The target is the phage gp6-like head-tail connector protein from unclassified Aureimonas.

Target sequence: MAPSVADLKAQLTIEHDEDDALLAGKITAATGYMLDYTGRDEIPKGERAASAYREAILLTAAHLYTHRGDGSEIVDIPATARRLVAAYYDWPI

Starting nanobody sequence: QVQLVESGGGLVQAGGSLRLSCAASGFTISGSLLAWYRQAPGKEREWVAAIGRLGLTTKYADSVKGRFTISRDNAKNTVYLQMNSLKPEDTAVYYCYVNGRNKYWGQGTQVTVSA

Predicted structure:
């Protein structure tokens, strides 16, 4: 249930297709970041979890896109994205 | 044959540094949560540090924050713990821990910090 490139373009108000591959890459990266942050290898079952991760992924992907080429932002997941998935935090330590 | 082998322990003076390594064989650490634990004589094993499945998120016990750094090198199938500004209270056997499809513990490496 990952967001599409179209969803991300709507978030960013992008109306051209020139960055579609780049945007797809950012969605893939953001998905990995959200799973890594919550300590999981897959999104938990349920519509609530799917919606939370979808929004967090969109926010993170948009952040990665707008800060591309800025090495200082690679590990800085937006606080709002972290809050959306906080209930699914599951580091088995 | 699955193995986790810690190395890099030893005797060091307070204020010194050590770098622990934990090399995995028989499986890949890619996609696993990696952690270091320690156990001092007569005490329960305690968590020290952890690093996420992609290496993007790290966590530290309050007692080691700012002094210890966990890292991973998936190409070398190895997890590291850089320990700086060591204190006598850090004296313990240090164990690496891999939590993926299976859970594996290393055999431990002794770290001794003298005053």
């Amino acid at each position: 249930m990952a967001p599409s490139v179209a969803d991300l373009k709507a978030q960013l108000t992008i109306e051209h297709d020139e960055d579609d591959a780049l945007l797809a890459g950012k969605i893939t990266a953001a998905t990995g970041y959200m799973l890594d942050y919550t300590g999981r290898d897959e999104i938990p079952k349920g519509e609530r979890a799917a919606s939370a991760y979808r929004e967090a992924i969109l926010l993170t992907a948009a952040h990665l896109y707008t800060h591309r080429g800025d090495g200082s932002e690679i590990v800085d997941i937006p606080a709002t994205a972290r809050r959306l998935v906080a209930a699914y935090y599951d580091w088995p330590i | 044959q699955v193995q986790l082998v810690e190395s890099g322990g030893g005797l060091v003076q307070a204020g010194g540094s050590l770098r622990l390594s934990c090399a995995a064989s028989g499986f890949t650490i890619s996609g696993s949560l990696l952690a270091w634990y320690r156990q001092a004589p007569g005490k329960e094993r305690e968590w020290v540090a952890a690093i996420g499945r992609l290496g993007l998120t790290t966590k530290y016990a309050d007692s080691v924050k700012g002094r210890f750094t966990i890292s991973r090198d998936n190409a070398k199938n190895t997890v590291y713990l850089q320990m700086n500004s060591l204190k006598p209270e850090d004296t313990a056997v240090y164990y690496c821990y891999v939590n993926g499809r299976n859970k594996y513990w290393g055999q431990g490496t002794q770290v001794t910090v003298s005053a």

Every structure and binding outcome here comes from computation, and none from measurement.

## Candidate 1: position 54

Should we expect L to R at position 54, in the binder's CDR2 loop, to leave binding intact or change it?

Result: Change it, for the better, the prediction says. Leucine rests against target G32 and D36, with a hydrogen bond from its backbone to D36. Arginine keeps these contacts, adds target L35, and bonds to the backbone of target R40 and D41, probably thanks to its length and hydrogen-donating tip. Binder T57 also gains a bond to the backbone of target Y37. This becomes the incumbent, the design on which further replacements are made.

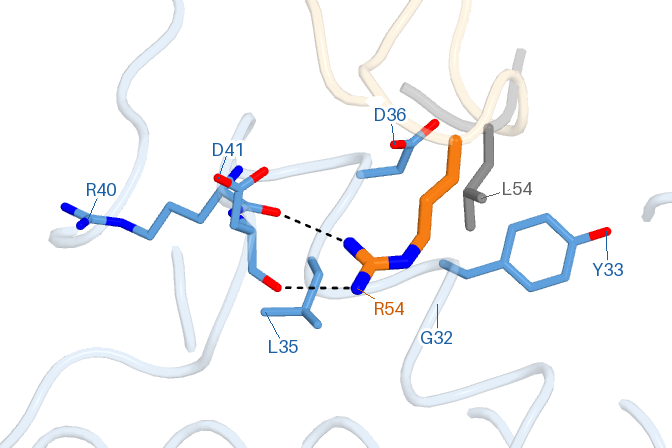
L to R at binder position 54, with the old side chain gray, the new one orange, and target residues including D36, R40 and D41 blue. Each close-up shows one of several predicted models, with close polar atoms joined by dashes; only those that persist from model to model count as bonds in the text.

## Candidate 2: positions 31 and 54

Relative to the incumbent, would G to K at position 31, in CDR1, plus R to W at position 54 raise or lower binding?

Result: Lower it, in the prediction. Position 31 has no lasting target contact either way. Tryptophan holds target D36 but gives up arginine's contacts with G32, L35, R40 and D41, making it the likelier cause. The incumbent stays.

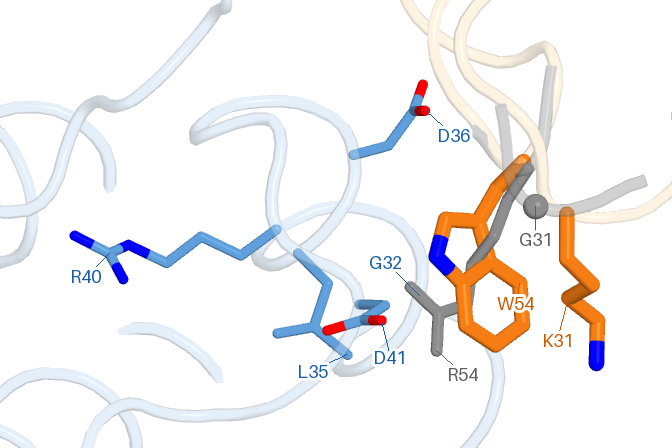
G to K at position 31 and R to W at position 54, with target D36, R40 and D41.

## Candidate 3: positions 53 and 54

Good or bad for binding: R to H at both positions 53 and 54 of CDR2?

Result: Very bad, as modelled. Binder R53 lies against target R40 and D41 and bonds to the backbone of G39. With two histidines, the binder cannot be placed reliably. These shorter, mostly neutral side chains may suit the surface around acidic D36 and D41 poorly. Neither is kept.

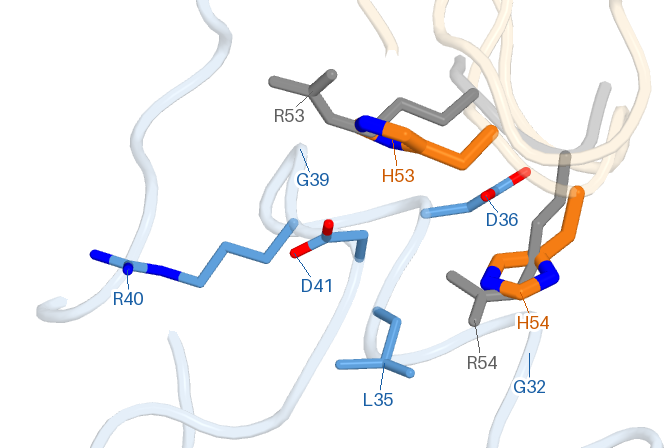
R to H at positions 53 and 54, with target D36, G39 and D41.

## Candidate 4: positions 33 and 57

Is the binder worse than the incumbent after L to P at position 33, in CDR1, and T to R at position 57, in CDR2?

Result: No, predicted binding is about the same. The binder shifts, and proline keeps target P92 while trading W91 for D90. Arginine leaves target Y37 and forms salt bridges with D36 and D41. Binder R53 pairs with target D90 but loses its bonds to D36 and G39. Gains and losses seem to cancel, and the incumbent stays.

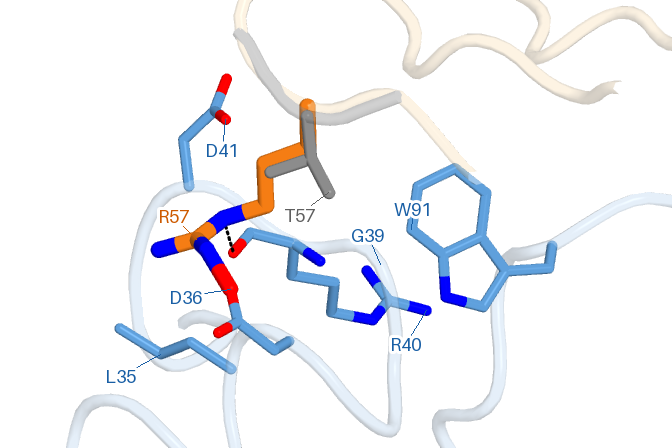
T to R at position 57, with target D36, D41 and W91.

## Candidate 5: positions 35 and 53

If A to D at position 35, in CDR1, and R to N at position 53 were the only differences from the incumbent, would binding remain the same?

Result: No, it is predicted to decrease sharply. No dependable arrangement emerges. Binder A35 has no regular target contact, though a charge there might disturb its surroundings, and asparagine may be too short to cover target G39 to D41 as arginine does. The effects cannot be separated, and both replacements are dropped.

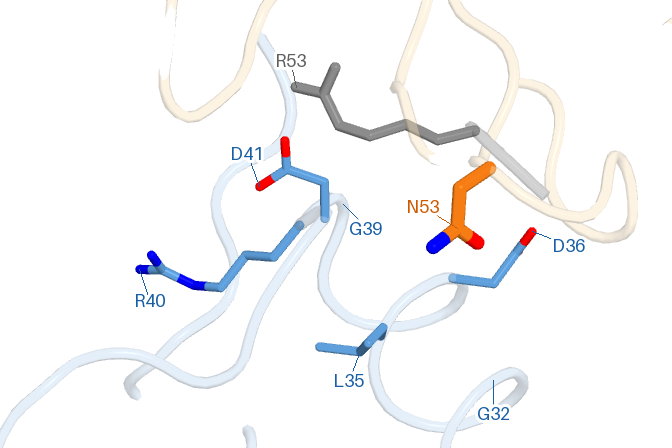
R to N at position 53, with target G39, R40 and D41.

## Candidate 6: positions 56 and 57

Is it true that L to F at position 56 and T to V at position 57, both in CDR2, would leave binding unaffected?

Result: No, predicted binding rises. Phenylalanine, like leucine, meets target G32, Y33 and D36. Valine loses threonine's bond to the backbone of target Y37, but stays against D36, Y37 and W91 and adds Y33. This aromatic patch plausibly prefers more hydrophobic partners, though neither replacement earns the credit alone. Both enter the incumbent.

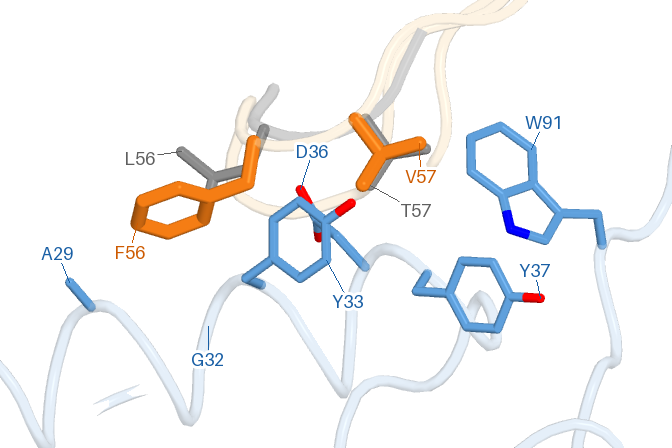
L to F at position 56 and T to V at position 57, with target Y33, Y37 and W91.

## Candidate 7: positions 52 and 56

Should we expect G to D at position 52, in CDR2, and F to H at position 56 to leave binding intact or change it?

Result: Change it, much for the worse, by prediction. The binder finds no convincing placement. Its G52 only grazes target D36 and W91, so aspartate could crowd that spot and repel D36. Histidine also offers target Y33 a more polar ring. Either might be responsible, and neither is kept.

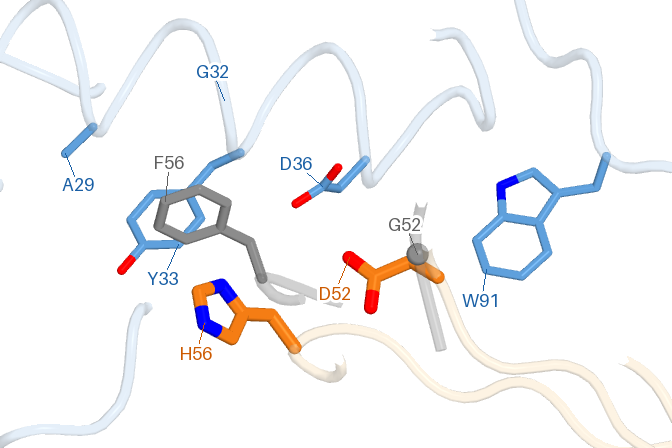
G to D at position 52 and F to H at position 56, with target Y33, D36 and W91.

## Candidate 8: positions 33 and 53

Would L to I at position 33 and R to F at position 53 raise or lower binding relative to the incumbent?

Result: Raise it, the computation suggests. In the incumbent, leucine touches only target W91, while isoleucine also reaches G39 and P92. Phenylalanine gives up arginine's bond to target G39 but lies along G39, R40 and D41. Binder R54 gains a salt bridge with target D41 while losing L35 and R40, and binder Y97 meets target I93. Better packing may outweigh the lost hydrogen bonds. The pair joins the incumbent.

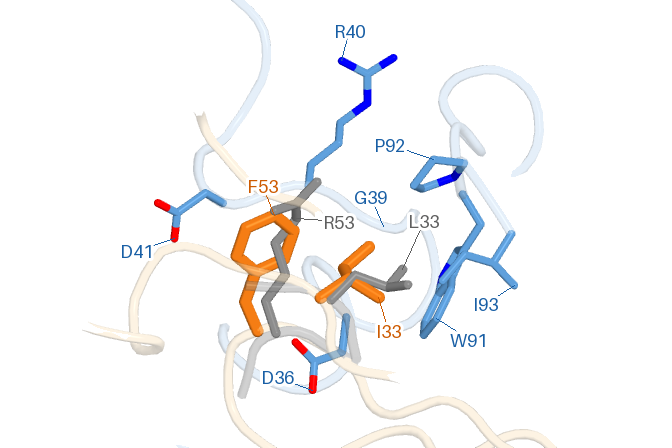
L to I at position 33 and R to F at position 53, with target G39, D41, W91 and P92.

## Candidate 9: positions 33 and 56

Good or bad for binding: I to L at position 33 with F to L at position 56?

Result: Neither good nor bad, as predicted. Binder L33 keeps isoleucine's partners. Binder L56 loses target A29 and I74, which phenylalanine now reaches, but holds G32, Y33 and D36, suggesting that these central contacts matter more. The incumbent stays.

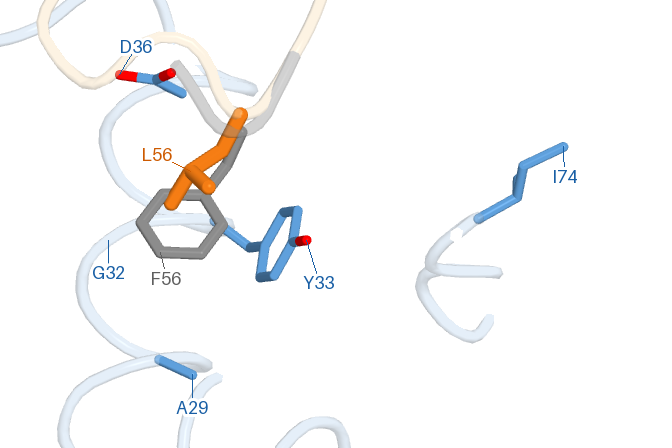
F to L at position 56, with target A29, Y33 and I74.

## Candidate 10: positions 52 and 54

Is the binder worse than the incumbent after G to N at position 52 and R to Y at position 54?

Result: Yes, predicted binding is far worse. There is no trustworthy structure to inspect. Tyrosine cannot form arginine's salt bridge with target D41, and asparagine may not fit where glycine skims target D36 and W91. Both are discarded.

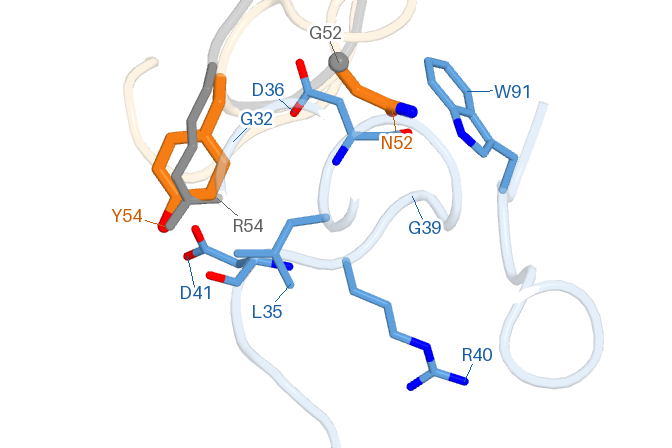
G to N at position 52 and R to Y at position 54, with target D36, D41 and W91.

## Candidate 11: position 56

If F to V at position 56 were the only difference from the incumbent, would binding remain the same?

Result: No, a large decrease is predicted. Phenylalanine spans target A29, G32, Y33, D36 and I74, whereas valine merely brushes D36. The binder shifts, and despite new contacts elsewhere, its positions 53, 54 and 56 lose their backbone bonds to D36. Valine, short and branched near the backbone, seems unable to seat the loop. Phenylalanine stays.

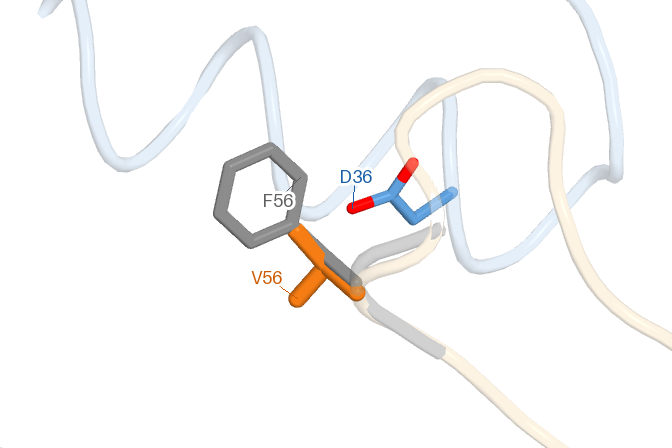
F to V at position 56, with target D36.

## Candidate 12: positions 33 and 54

Is it true that I to L at position 33 and R to G at position 54 would leave binding unaffected?

Result: No, computed binding drops steeply. The binder's placement becomes uncertain. Leucine at position 33 is tolerated in candidate 9, so suspicion falls on glycine, which has no side chain to engage target D41 and may loosen the loop. The incumbent stands.

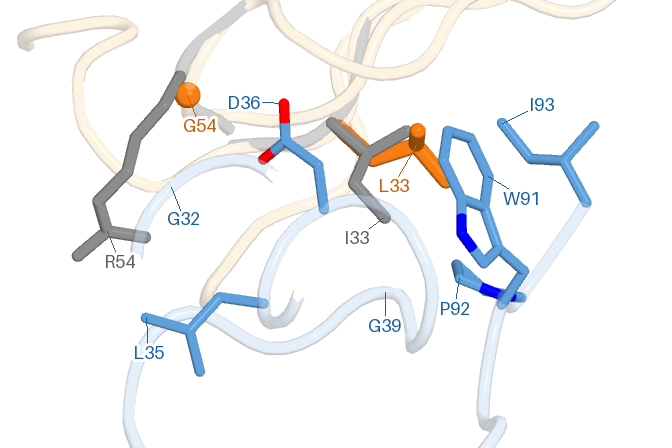
I to L at position 33 and R to G at position 54, with target D36, W91 and P92.

## Candidate 13: positions 52 and 53

Should we expect G to F at position 52 and F to W at position 53 to leave binding intact or change it?

Result: Change it, greatly for the worse, as modelled. No reliable complex appears. Both replacements add bulk where the binder's backbone approaches target D36, so crowding is a reasonable guess. Neither is carried forward.

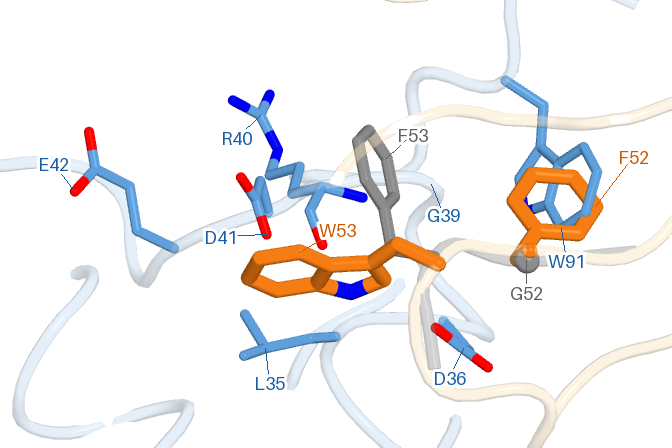
G to F at position 52 and F to W at position 53, with target D36, R40 and W91.

## Candidate 14: position 53

Relative to the incumbent, would F to S at position 53 raise or lower binding?

Result: Lower it, according to the prediction. Serine keeps the backbone bond to target D36 and adds a bond to the backbone of R40, but loses the ring's packing along G39 to D41. Binder Y97 also leaves target I93. A small polar contact apparently cannot replace that broad coverage, and phenylalanine remains.

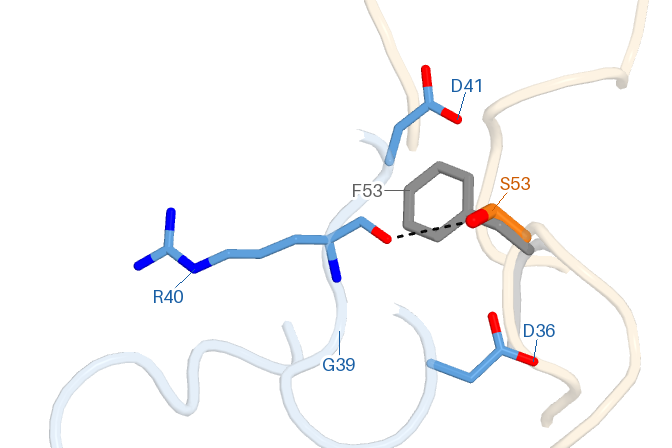
F to S at position 53, with target D36, G39, R40 and D41.

## Candidate 15: positions 54 and 56

Good or bad for binding: R to G at position 54 with F to L at position 56?

Result: Bad, by a wide predicted margin. The complex is too uncertain to show new contacts. Since leucine at position 56 is tolerated in candidate 9, losing arginine and its hold on target D41 is again the likelier explanation. The incumbent stays.

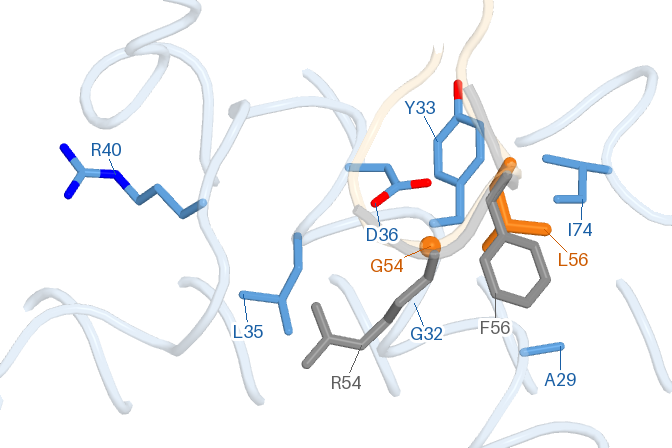
R to G at position 54 and F to L at position 56, with target Y33, D36 and R40.

## Candidate 16: positions 51 and 53

Is the binder worse than the incumbent after I to M at position 51, in CDR2, and F to Y at position 53?

Result: No, it is expected to bind about the same. Either residue at position 51 scarcely reaches target W91. Tyrosine reproduces phenylalanine's contacts with target D36 and G39 to D41, and its hydroxyl finds no evident partner. Neither replacement is adopted.

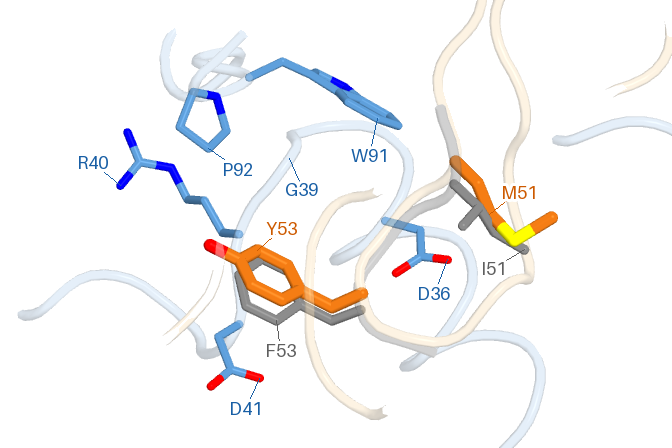
I to M at position 51 and F to Y at position 53, with target G39, R40, D41 and W91.

## Candidate 17: positions 50 and 56

If A to M at position 50, in CDR2, and F to M at position 56 were the only differences from the incumbent, would binding remain the same?

Result: Yes, roughly, in the prediction. Binder M50 settles against target W91, P92 and I93, a patch alanine hardly reaches. Binder M56 keeps target G32, Y33 and D36 but loses A29 and I74. The changes may offset each other, or each may matter little. The incumbent stays.

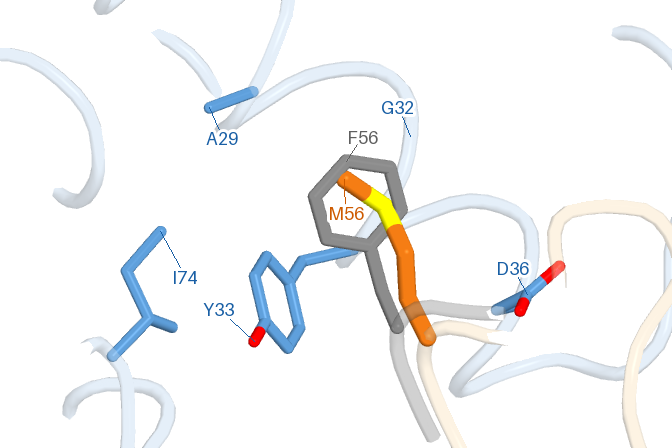
F to M at position 56, with target A29, Y33 and I74.

## What this target wants

The best design overall is candidate 8, carrying L to I at position 33, R to F at position 53, L to R at position 54, L to F at position 56 and T to V at position 57. It is predicted to bind far better than the start, with moderate confidence in the modelled interface.

Final sequence: QVQLVESGGGLVQAGGSLRLSCAASGFTISGSILAWYRQAPGKEREWVAAIGFRGFVTKYADSVKGRFTISRDNAKNTVYLQMNSLKPEDTAVYYCYVNGRNKYWGQGTQVTVSA

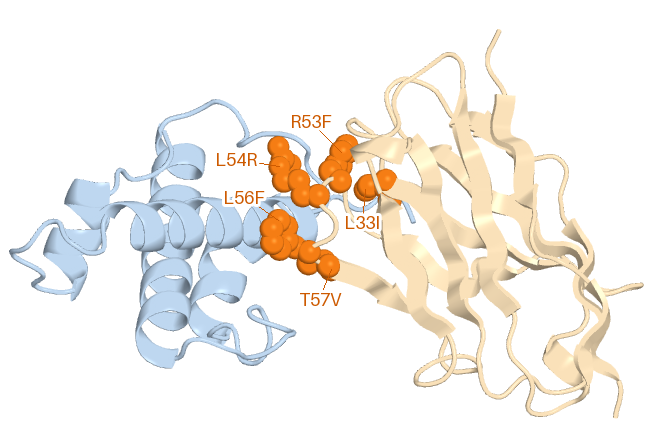
The whole final complex, with the target pale blue, the binder pale orange, and side chains that differ from the start as orange spheres.

The predictions favor a binder whose CDR2 backbone, from position 53 through 57, hydrogen-bonds to D36 on the target's helix. Around that anchor, they favor phenylalanine or tyrosine at position 53 to cover the target's G39 to D41 loop, and arginine at position 54 to engage D41. Position 56 suits a hydrophobic side chain long enough to reach target G32 and Y33: phenylalanine, with leucine and methionine tolerated in the pairs tried. Valine at position 57 and isoleucine or leucine at position 33 supply nonpolar contact around target W91. Unchanged binder residues W47, K59, Y97 and N99 complete the interface along target Y89 to I93.

The predictions argue directly against serine at binder position 53 and valine at position 56. Less directly, since the evidence comes from paired replacements, they favor keeping arginine at position 54 and avoiding anything larger than glycine at position 52.